The surface this antibody Fv covered was mostly helical: a run of acidic, amide and aliphatic side chains, neighboured by a second helix and a loop at the target's N-terminus. The target was an HTH-type transcriptional regulator Rgg C-terminal domain-containing protein from an unclassified Streptococcus, possibly just one domain of it. Every structure and binding outcome here was computed, and none was measured.

Target sequence: MIKDHFYSENEAYHRTVYLYAKGEFLYRKGEKEIGLEKMEQAIQVLSILDCKDSANYYKQGLQELINKS

Starting Fv: VH: QVQLVQSGAEVKKPGSSVKVSCKASGGSISNKYISWVRQAPGQGLEWMGRILLPVDMLNYAQKFQGRVTITADESTSTAYMELSSLRSEDTAVYYCASNTSLVRIFSLAFTIWGQGTMVTVSS VL: DIQMTQSPSSLSASVGDRVTITCRASQGISNELAWYQQKPGKAPKLLIYDASKLQTGVPSRFSGSGSGTDFTFTISSLQPEDIATYYCQQQYSKPWTFGGGTKVEIK

Binder residues carry H: for the heavy chain or L: for the light chain, and target residues have no prefix. Numbering runs sequentially along each chain and follows no antibody scheme. A script chose the mutations, applying each step to the parent, the best design up to that point.

Step 1 was H:p.Val103Asp, at a CDR-H3 position with no steady hold on the target. The predicted affinity trailed that of the parent, which stayed in place. The aspartate found no partner either. Contacts did not explain the loss, though a negative charge may have been unwelcome in a loop facing Glu37 and Glu40.

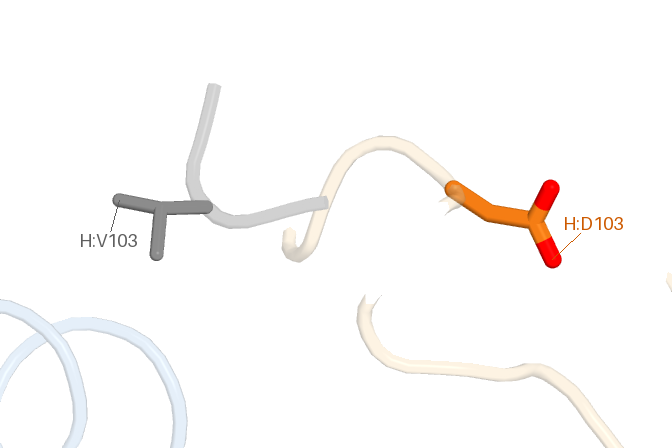
H:p.Val103Asp, with the old binder laid onto the new pose and no target residue near enough to draw; close-ups show old side chains in gray, new ones in orange and target residues in blue. Only one of the repeated predictions is pictured each time, with dashes for its possible hydrogen bonds; the description keeps to bonds found in a majority of the models.

Step 2 changed the same unengaged valine with H:p.Val103Asn. This variant was a keeper, predicted to bind better, and became the parent. The asparagine only grazed Glu40, but its neighbours gained contacts: H:Arg104 made a backbone hydrogen bond to Glu40 and leaned on Ile66, and H:Phe106 met Gln44. Asparagine is shaped much like aspartate but carries no charge, so it may have settled the loop without repelling the glutamates.

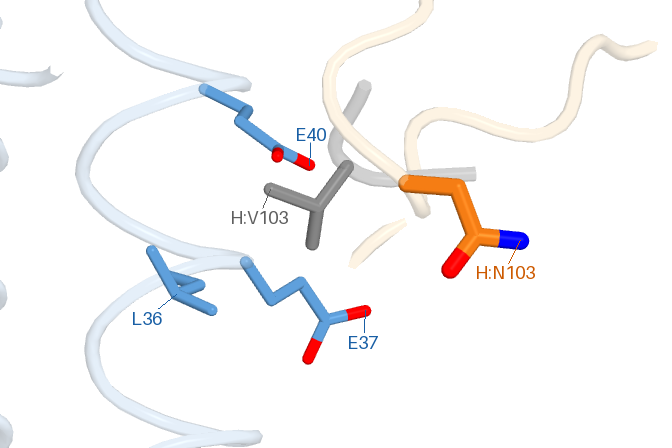
H:p.Val103Asn beside target residues Leu36, Glu37 and Glu40.

Step 3 combined H:p.Leu102Gly, H:p.Arg104Ala and H:p.Leu108Ala in CDR-H3. H:Leu102 had rested on Glu37, H:Arg104 on Glu40 and Ile66, and H:Leu108 on Gln44 and Ile48. Engagement was predicted to be severely impaired, and the set was dropped. The complex could no longer be modelled with confidence. Trimming three large side chains probably removed too much packing, with glycine loosening the loop as well.

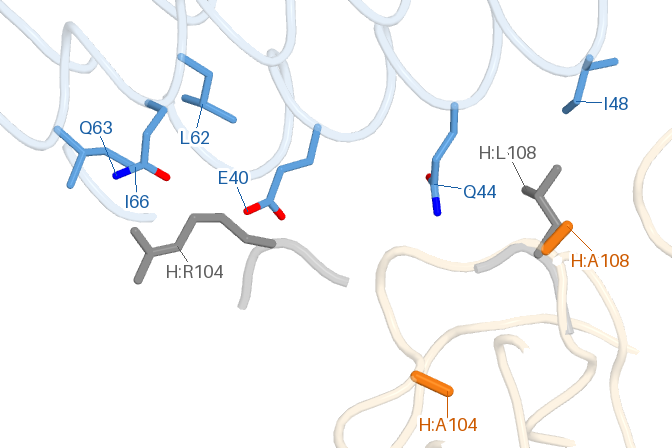
H:p.Arg104Ala and H:p.Leu108Ala, laid onto the earlier design's pose, with Glu40, Gln44, Ile48, Leu62 and Ile66.

Step 4, H:p.Leu58Thr, altered a CDR-H2 residue that lay against Phe6. The computed affinity roughly equalled that of the parent, which was retained. Threonine still reached Phe6, suggesting that a smaller side chain sufficed. Elsewhere, H:Val55 lost its backbone hydrogen bond to Arg15 and H:Tyr80 left Ile2, at no evident net cost.

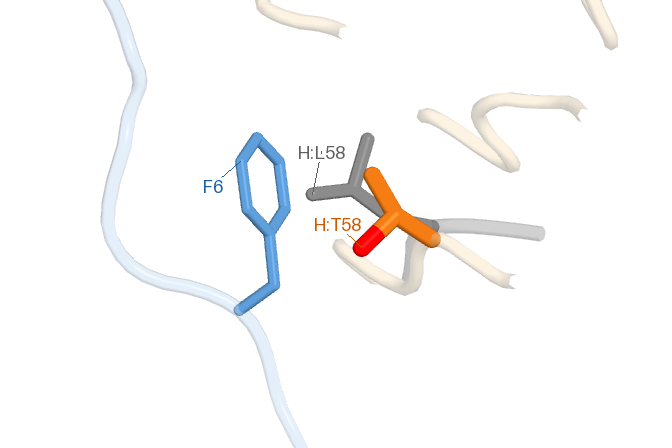
H:p.Leu58Thr next to the target's Phe6.

Step 5 brought H:p.Tyr33Phe, H:p.Leu53Phe and H:p.Ser101Thr. In CDR-H1, H:Tyr33 had hydrogen-bonded to Gln44 and the Gln41 backbone while covering Gln44 and Val45. H:Leu53 had touched Lys3, and H:Ser101 had brushed Glu37, Glu40, Gln41 and Gln44. The variant was predicted to bind better and took over as parent.

H:Phe33 gave up the hydrogen bonds but lay across Gln41, Gln44 and Val45. H:Thr101 pressed on Gln41, while H:Phe53 had no lasting contact. H:Asn59 and L:Lys94 picked up Glu9, and a few contacts with Met1 and Lys3 lapsed. Closer packing around Gln41 may have helped, although no single mutation could be credited.

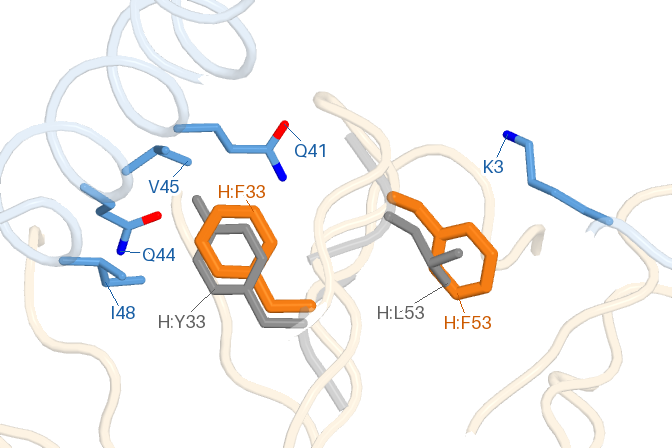
H:p.Tyr33Phe and H:p.Leu53Phe with Lys3, Gln41, Gln44, Val45 and Ile48.

Step 6 reworked CDR-H2 with H:p.Val55Ile, H:p.Leu58Gly and H:p.Asn59Glu. H:Val55 had touched Thr16 and Val45 and made a backbone hydrogen bond to Arg15. H:Leu58 had met Phe6, and H:Asn59 had hydrogen-bonded to Glu9. The model pointed to badly impaired engagement, so the parent stood.

The binder shifted on the target. Isoleucine added packing on Ala12 and Arg15, but glycine and H:Ile51 both lost Phe6, the glutamate merely brushed Leu49, and H:Asn31 let go of Glu37. Uncovering Phe6 and placing an acid near Glu9 were both plausible causes.

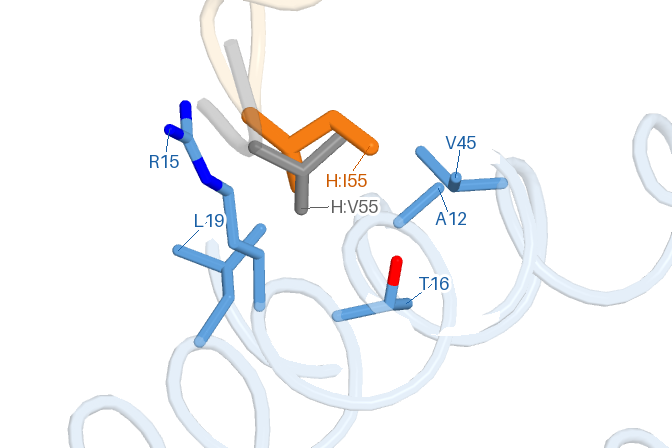
H:p.Val55Ile among Ala12, Arg15, Thr16, Leu19 and Val45.

Step 7 made H:p.Leu58Ile, H:p.Asn99Asp, H:p.Ile105Met and L:p.Tyr92Gln. H:Leu58 had sat on Phe6, H:Asn99 and H:Ile105 had skimmed Gln44, and L:Tyr92 had lightly touched Lys52. The expected affinity fell below the parent's, and none was kept. Isoleucine held Phe6, aspartate still skimmed Gln44, methionine had no stable partner, and glutamine made a backbone hydrogen bond to Lys52. H:Arg104 lost Ile66 and H:Thr71 lost Ile2. These modest changes offered no clear explanation, though an acid had again entered CDR-H3.

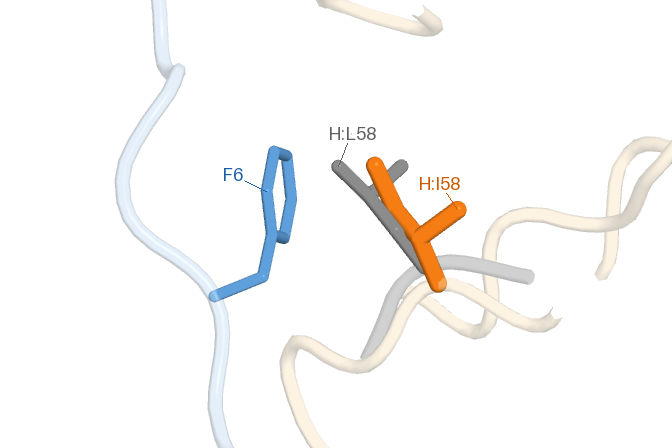
H:p.Leu58Ile alongside the target's Phe6.

Step 8, H:p.Pro54Asn, replaced a CDR-H2 proline that rested on Gln41. The variant was predicted to bind far worse and was discarded. Asparagine made only glancing contact with Arg15, Leu19 and Gln41. H:Phe33 lost Gln41, and the hydrogen bonds from H:Val55 to Arg15 and H:Asn59 to Glu9 disappeared. Proline restricts the backbone, so it had probably held the loop in a shape that served its neighbours.

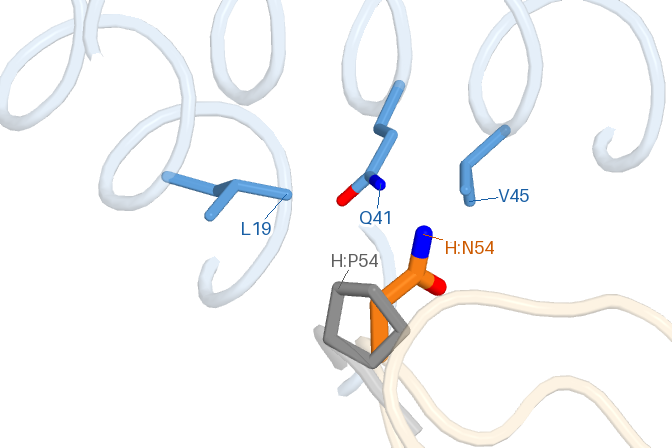
H:p.Pro54Asn with Leu19, Gln41 and Val45.

Step 9 paired H:p.Asn31Val with H:p.Ser107Asp. H:Asn31 had touched and hydrogen-bonded to Glu37 and made a backbone hydrogen bond to Gln41, while H:Ser107 had made one to Gln44. Engagement was expected to suffer heavily, leaving the parent unchanged. No reliable binding arrangement emerged. Valine's side chain cannot donate a hydrogen bond, and aspartate added charge near an acidic helix, so either could have been responsible.

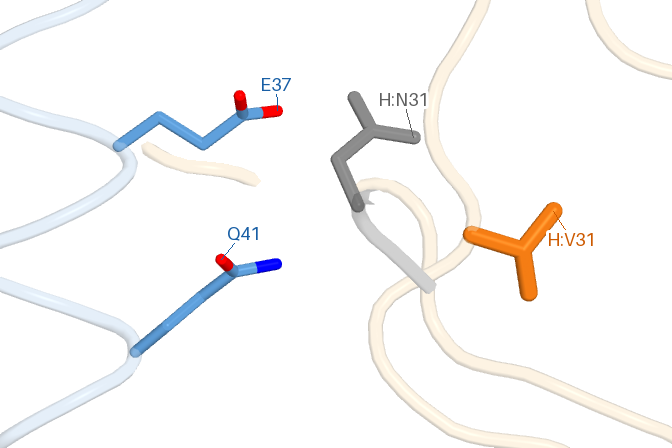
H:p.Asn31Val, laid onto the earlier design's pose, with Glu37 and Gln41.

Step 10 returned to the leucine on Phe6 with H:p.Leu58Lys. The modelled affinity about matched the parent's, and leucine stayed. Lysine also lay against Phe6, presumably through the hydrocarbon part of its side chain, while H:Thr71 lost Ile2. Together with the threonine result, this suggested a permissive position.

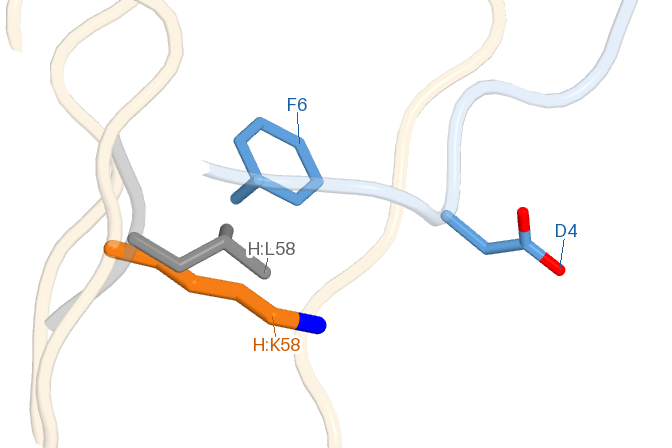
H:p.Leu58Lys near Asp4 and Phe6.

Step 11 joined H:p.Leu52Tyr and H:p.Asp56Thr. H:Leu52 had nestled against Val45 and Ile48. H:Asp56 had formed salt bridges with Lys3 and Arg15, and held Tyr7 through packing and a backbone-to-backbone hydrogen bond. This variant was dropped, with far worse binding predicted. Its placement on the target was too uncertain to read contacts from. Threonine could not replace the charge pairing, and tyrosine may have crowded the leucine's niche, but the two effects were not separated.

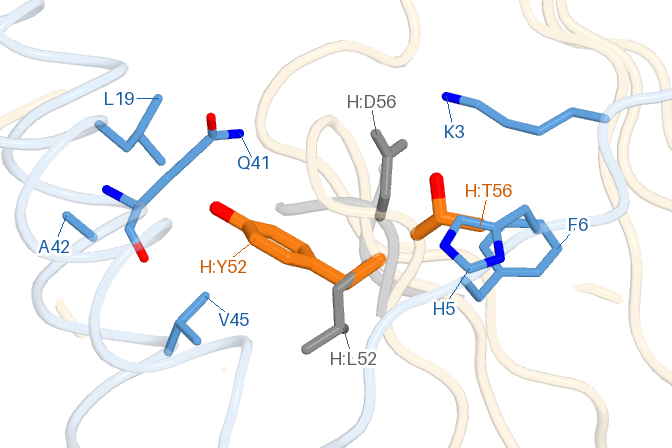
H:p.Asp56Thr and H:p.Leu52Tyr, laid onto the earlier design's pose, with Lys3, Phe6, Leu19, Gln41 and Val45.

Step 12 introduced H:p.Met57Tyr and H:p.Ile105Ser. The methionine had touched Glu9, Ala12 and Leu49, whereas the isoleucine had only grazed Gln44. Engagement was predicted to be enhanced, and this became the parent. Tyrosine kept all three partners and added Ser8, while serine made no consistent contact. H:Thr101 moved from Gln41 to hydrogen-bond with Glu37, and H:Asn59 and L:Lys94 lost their bonds to Glu9. The broad ring may have covered its patch better, though the serine could also have contributed.

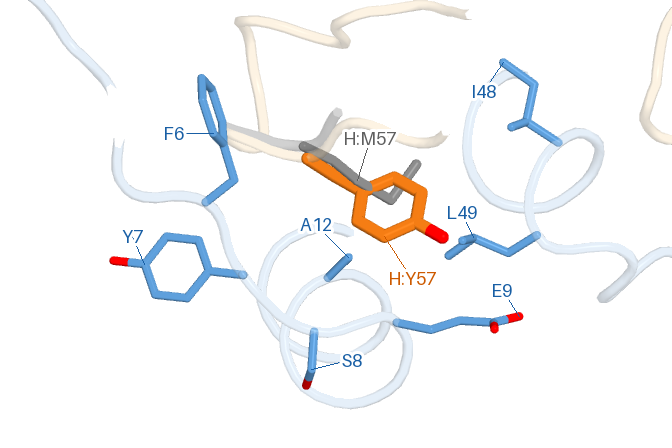
H:p.Met57Tyr with Tyr7, Ser8, Glu9, Ala12 and Leu49.

Step 13 spanned both chains with H:p.Arg104Tyr, H:p.Leu108Val, L:p.Lys53Ser and L:p.Pro95Arg. H:Arg104 had made a backbone hydrogen bond to Glu40, and H:Leu108 had touched Gln44 and Ile48. Neither light-chain residue had engaged the target steadily. The predicted affinity exceeded the parent's, so all four were carried forward.

Tyrosine preserved the Glu40 bond, valine kept only Gln44, and the new light-chain residues remained unengaged. H:Leu102 gained a backbone hydrogen bond to Glu40 and L:Lys94 regained its Glu9 salt bridge, while H:Arg50 left Ile48 and H:Thr101 lost its Glu37 hydrogen bond. The benefit may have come indirectly, through how the loops sat.

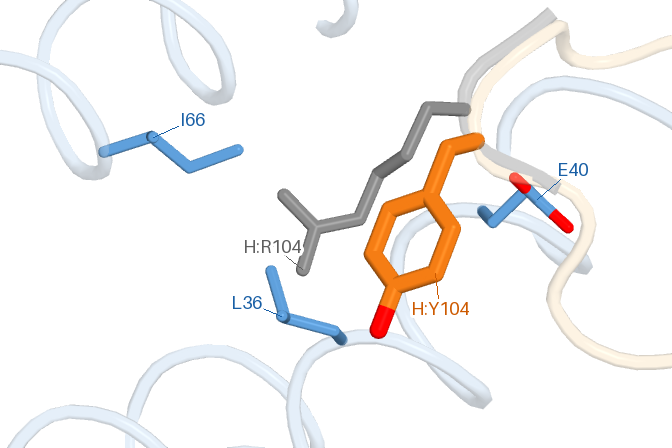
H:p.Arg104Tyr beside Leu36, Glu40 and Ile66.

Step 14 comprised H:p.Asn31Tyr, H:p.Leu58Met, H:p.Asn99Ser and H:p.Phe106Tyr. H:Asn31 had bonded to Glu37 and Gln41, H:Leu58 had met Phe6, and H:Asn99 had brushed Gln44. H:Phe106 had lain among Glu40, Ile43, Lys59 and Leu62, with a backbone hydrogen bond to Gln44. The variant was predicted to bind much worse and was set aside.

H:Tyr31 had no stable contact, and H:Tyr106 kept the packing but lost the Gln44 bond. Methionine and serine behaved like their predecessors, while the framework's H:Glu74 released Lys3. Losing H:Asn31 was a reasonable suspect, as in step 9, but was never tested alone.

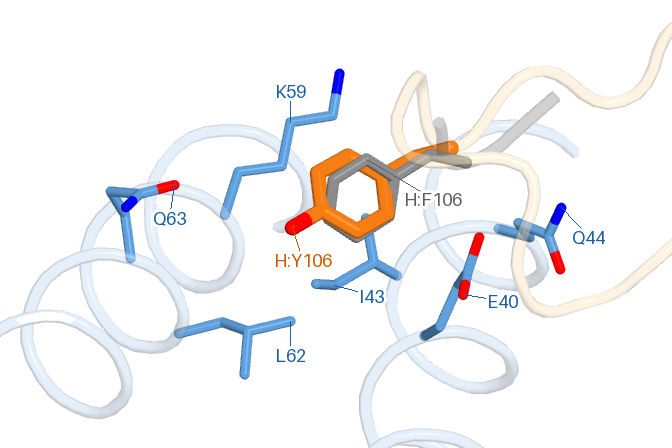
H:p.Phe106Tyr with Glu40, Ile43, Gln44, Lys59 and Leu62.

Step 15, H:p.Phe106Asn, changed only that well-surrounded phenylalanine. Engagement was expected to be roughly preserved, and the parent was retained. Asparagine gave up the ring's packing and the Gln44 bond but made a backbone hydrogen bond to Glu40, as did H:Ser105. H:Tyr57 gained a hydrogen bond to Glu9, and H:Val55 lost its bond to Arg15. New polar contacts may have offset the missing ring, which seemed less essential than its many neighbours implied.

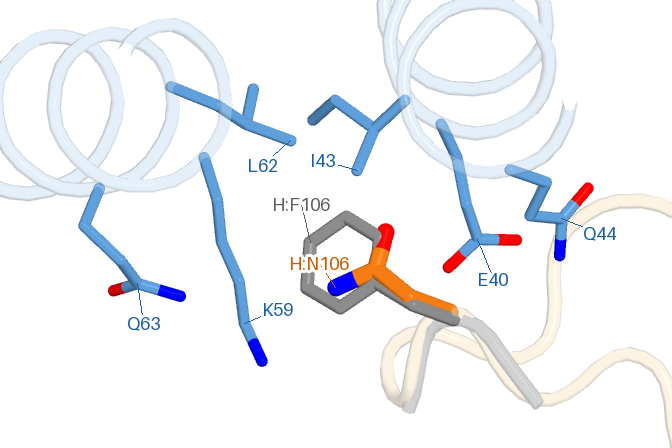
H:p.Phe106Asn with Glu40, Ile43, Gln44, Lys59 and Leu62.

Step 16 applied H:p.Phe33Pro, H:p.Tyr57Met and H:p.Val108Leu. H:Phe33 had covered Gln41, Gln44 and Val45, H:Tyr57 had spanned Ser8, Glu9, Ala12 and Leu49, and H:Val108 had touched Gln44. The computed affinity fell far short of the parent's, and the set was rejected. Proline only skimmed Ile48, methionine lost Ser8, and leucine recovered Ile48. Both H:Val55 and H:Asp56 let go of Arg15. Since the methionine and leucine had served in earlier parents, swapping the aromatic ring for proline was the likeliest cause.

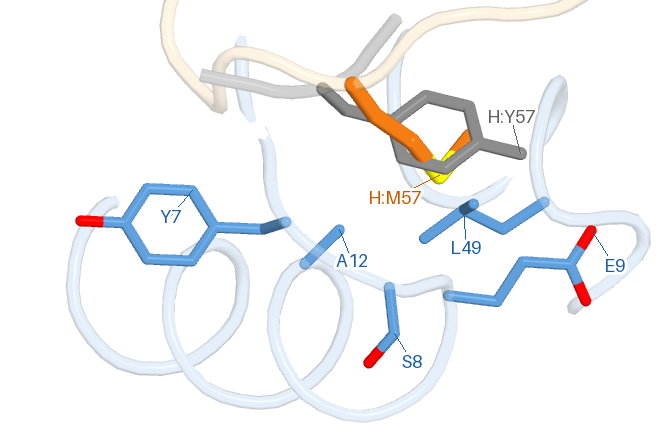
H:p.Tyr57Met with Tyr7, Ser8, Glu9, Ala12 and Leu49.

Step 17 coupled H:p.Tyr57Thr with H:p.Ser105Glu. The tyrosine had covered Ser8, Glu9, Ala12 and Leu49, and the serine had just reached Glu40. Predicted binding was far worse, so the variant was dropped. Threonine touched only Tyr7, glutamate found no steady partner, and H:Phe33 came away from Gln41, Gln44 and Val45. Threonine was probably too short for this patch, and the glutamate may have been repelled by Glu40.

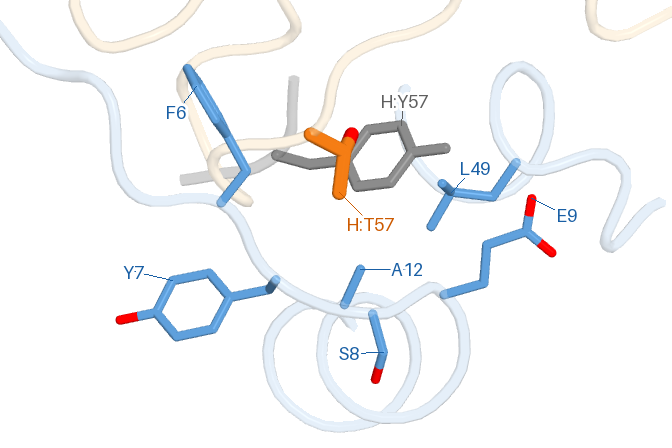
H:p.Tyr57Thr with Tyr7, Ser8, Glu9, Ala12 and Leu49.

The best design overall came from step 13 and carried the mutations of steps 2, 5, 12 and 13. It was predicted to bind far better than the starting Fv, with a confidently modelled interface.

Final Fv: VH: QVQLVQSGAEVKKPGSSVKVSCKASGGSISNKFISWVRQAPGQGLEWMGRILFPVDYLNYAQKFQGRVTITADESTSTAYMELSSLRSEDTAVYYCASNTTLNYSFSVAFTIWGQGTMVTVSS VL: DIQMTQSPSSLSASVGDRVTITCRASQGISNELAWYQQKPGKAPKLLIYDASSLQTGVPSRFSGSGSGTDFTFTISSLQPEDIATYYCQQQYSKRWTFGGGTKVEIK

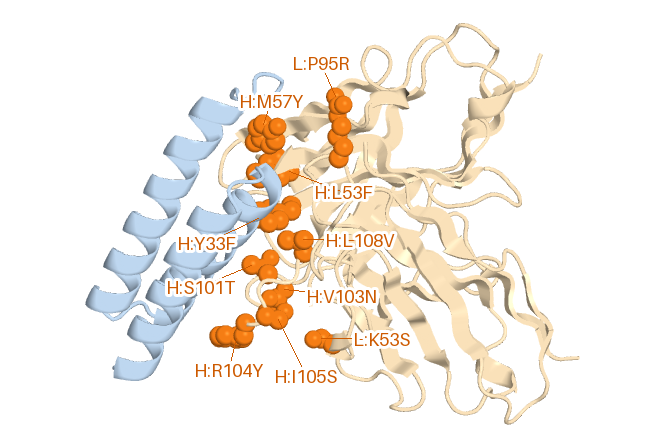
The whole final complex, with the target in pale blue, the binder in pale orange and side chains that differ from the start as orange spheres.

The predictions favored nonpolar cover over Gln41, Gln44, Val45 and Ile48, supplied by an aromatic H:Phe33 and aliphatic H:Leu52 and H:Val108. In CDR-H2 they favored a rigid H:Pro54, an acidic H:Asp56 pairing with Lys3 and Arg15, and a large side chain such as H:Tyr57 over Ala12 and Leu49. Along the acidic stretch, the favored arrangement was H:Asn31 hydrogen-bonding to Glu37 and a neutral H:Asn103 within a CDR-H3 segment offering backbone bonds to Glu40. Salt bridges from H:Glu74 to Lys3, L:Glu32 to Lys52 and L:Lys94 to Glu9 completed the modelled interface.

There was room for variation at H:Leu58, which accepted threonine or lysine against Phe6, and at H:Phe106, which accepted asparagine. The predictions argued against replacing H:Pro54 with asparagine and against adding acids to CDR-H3, where every variant with a new one fared worse. With less certainty, because the mutations came in groups, they also disfavored stripping CDR-H3 of its bulky side chains, shrinking H:Phe33 or H:Tyr57, and giving up H:Asn31 or H:Asp56.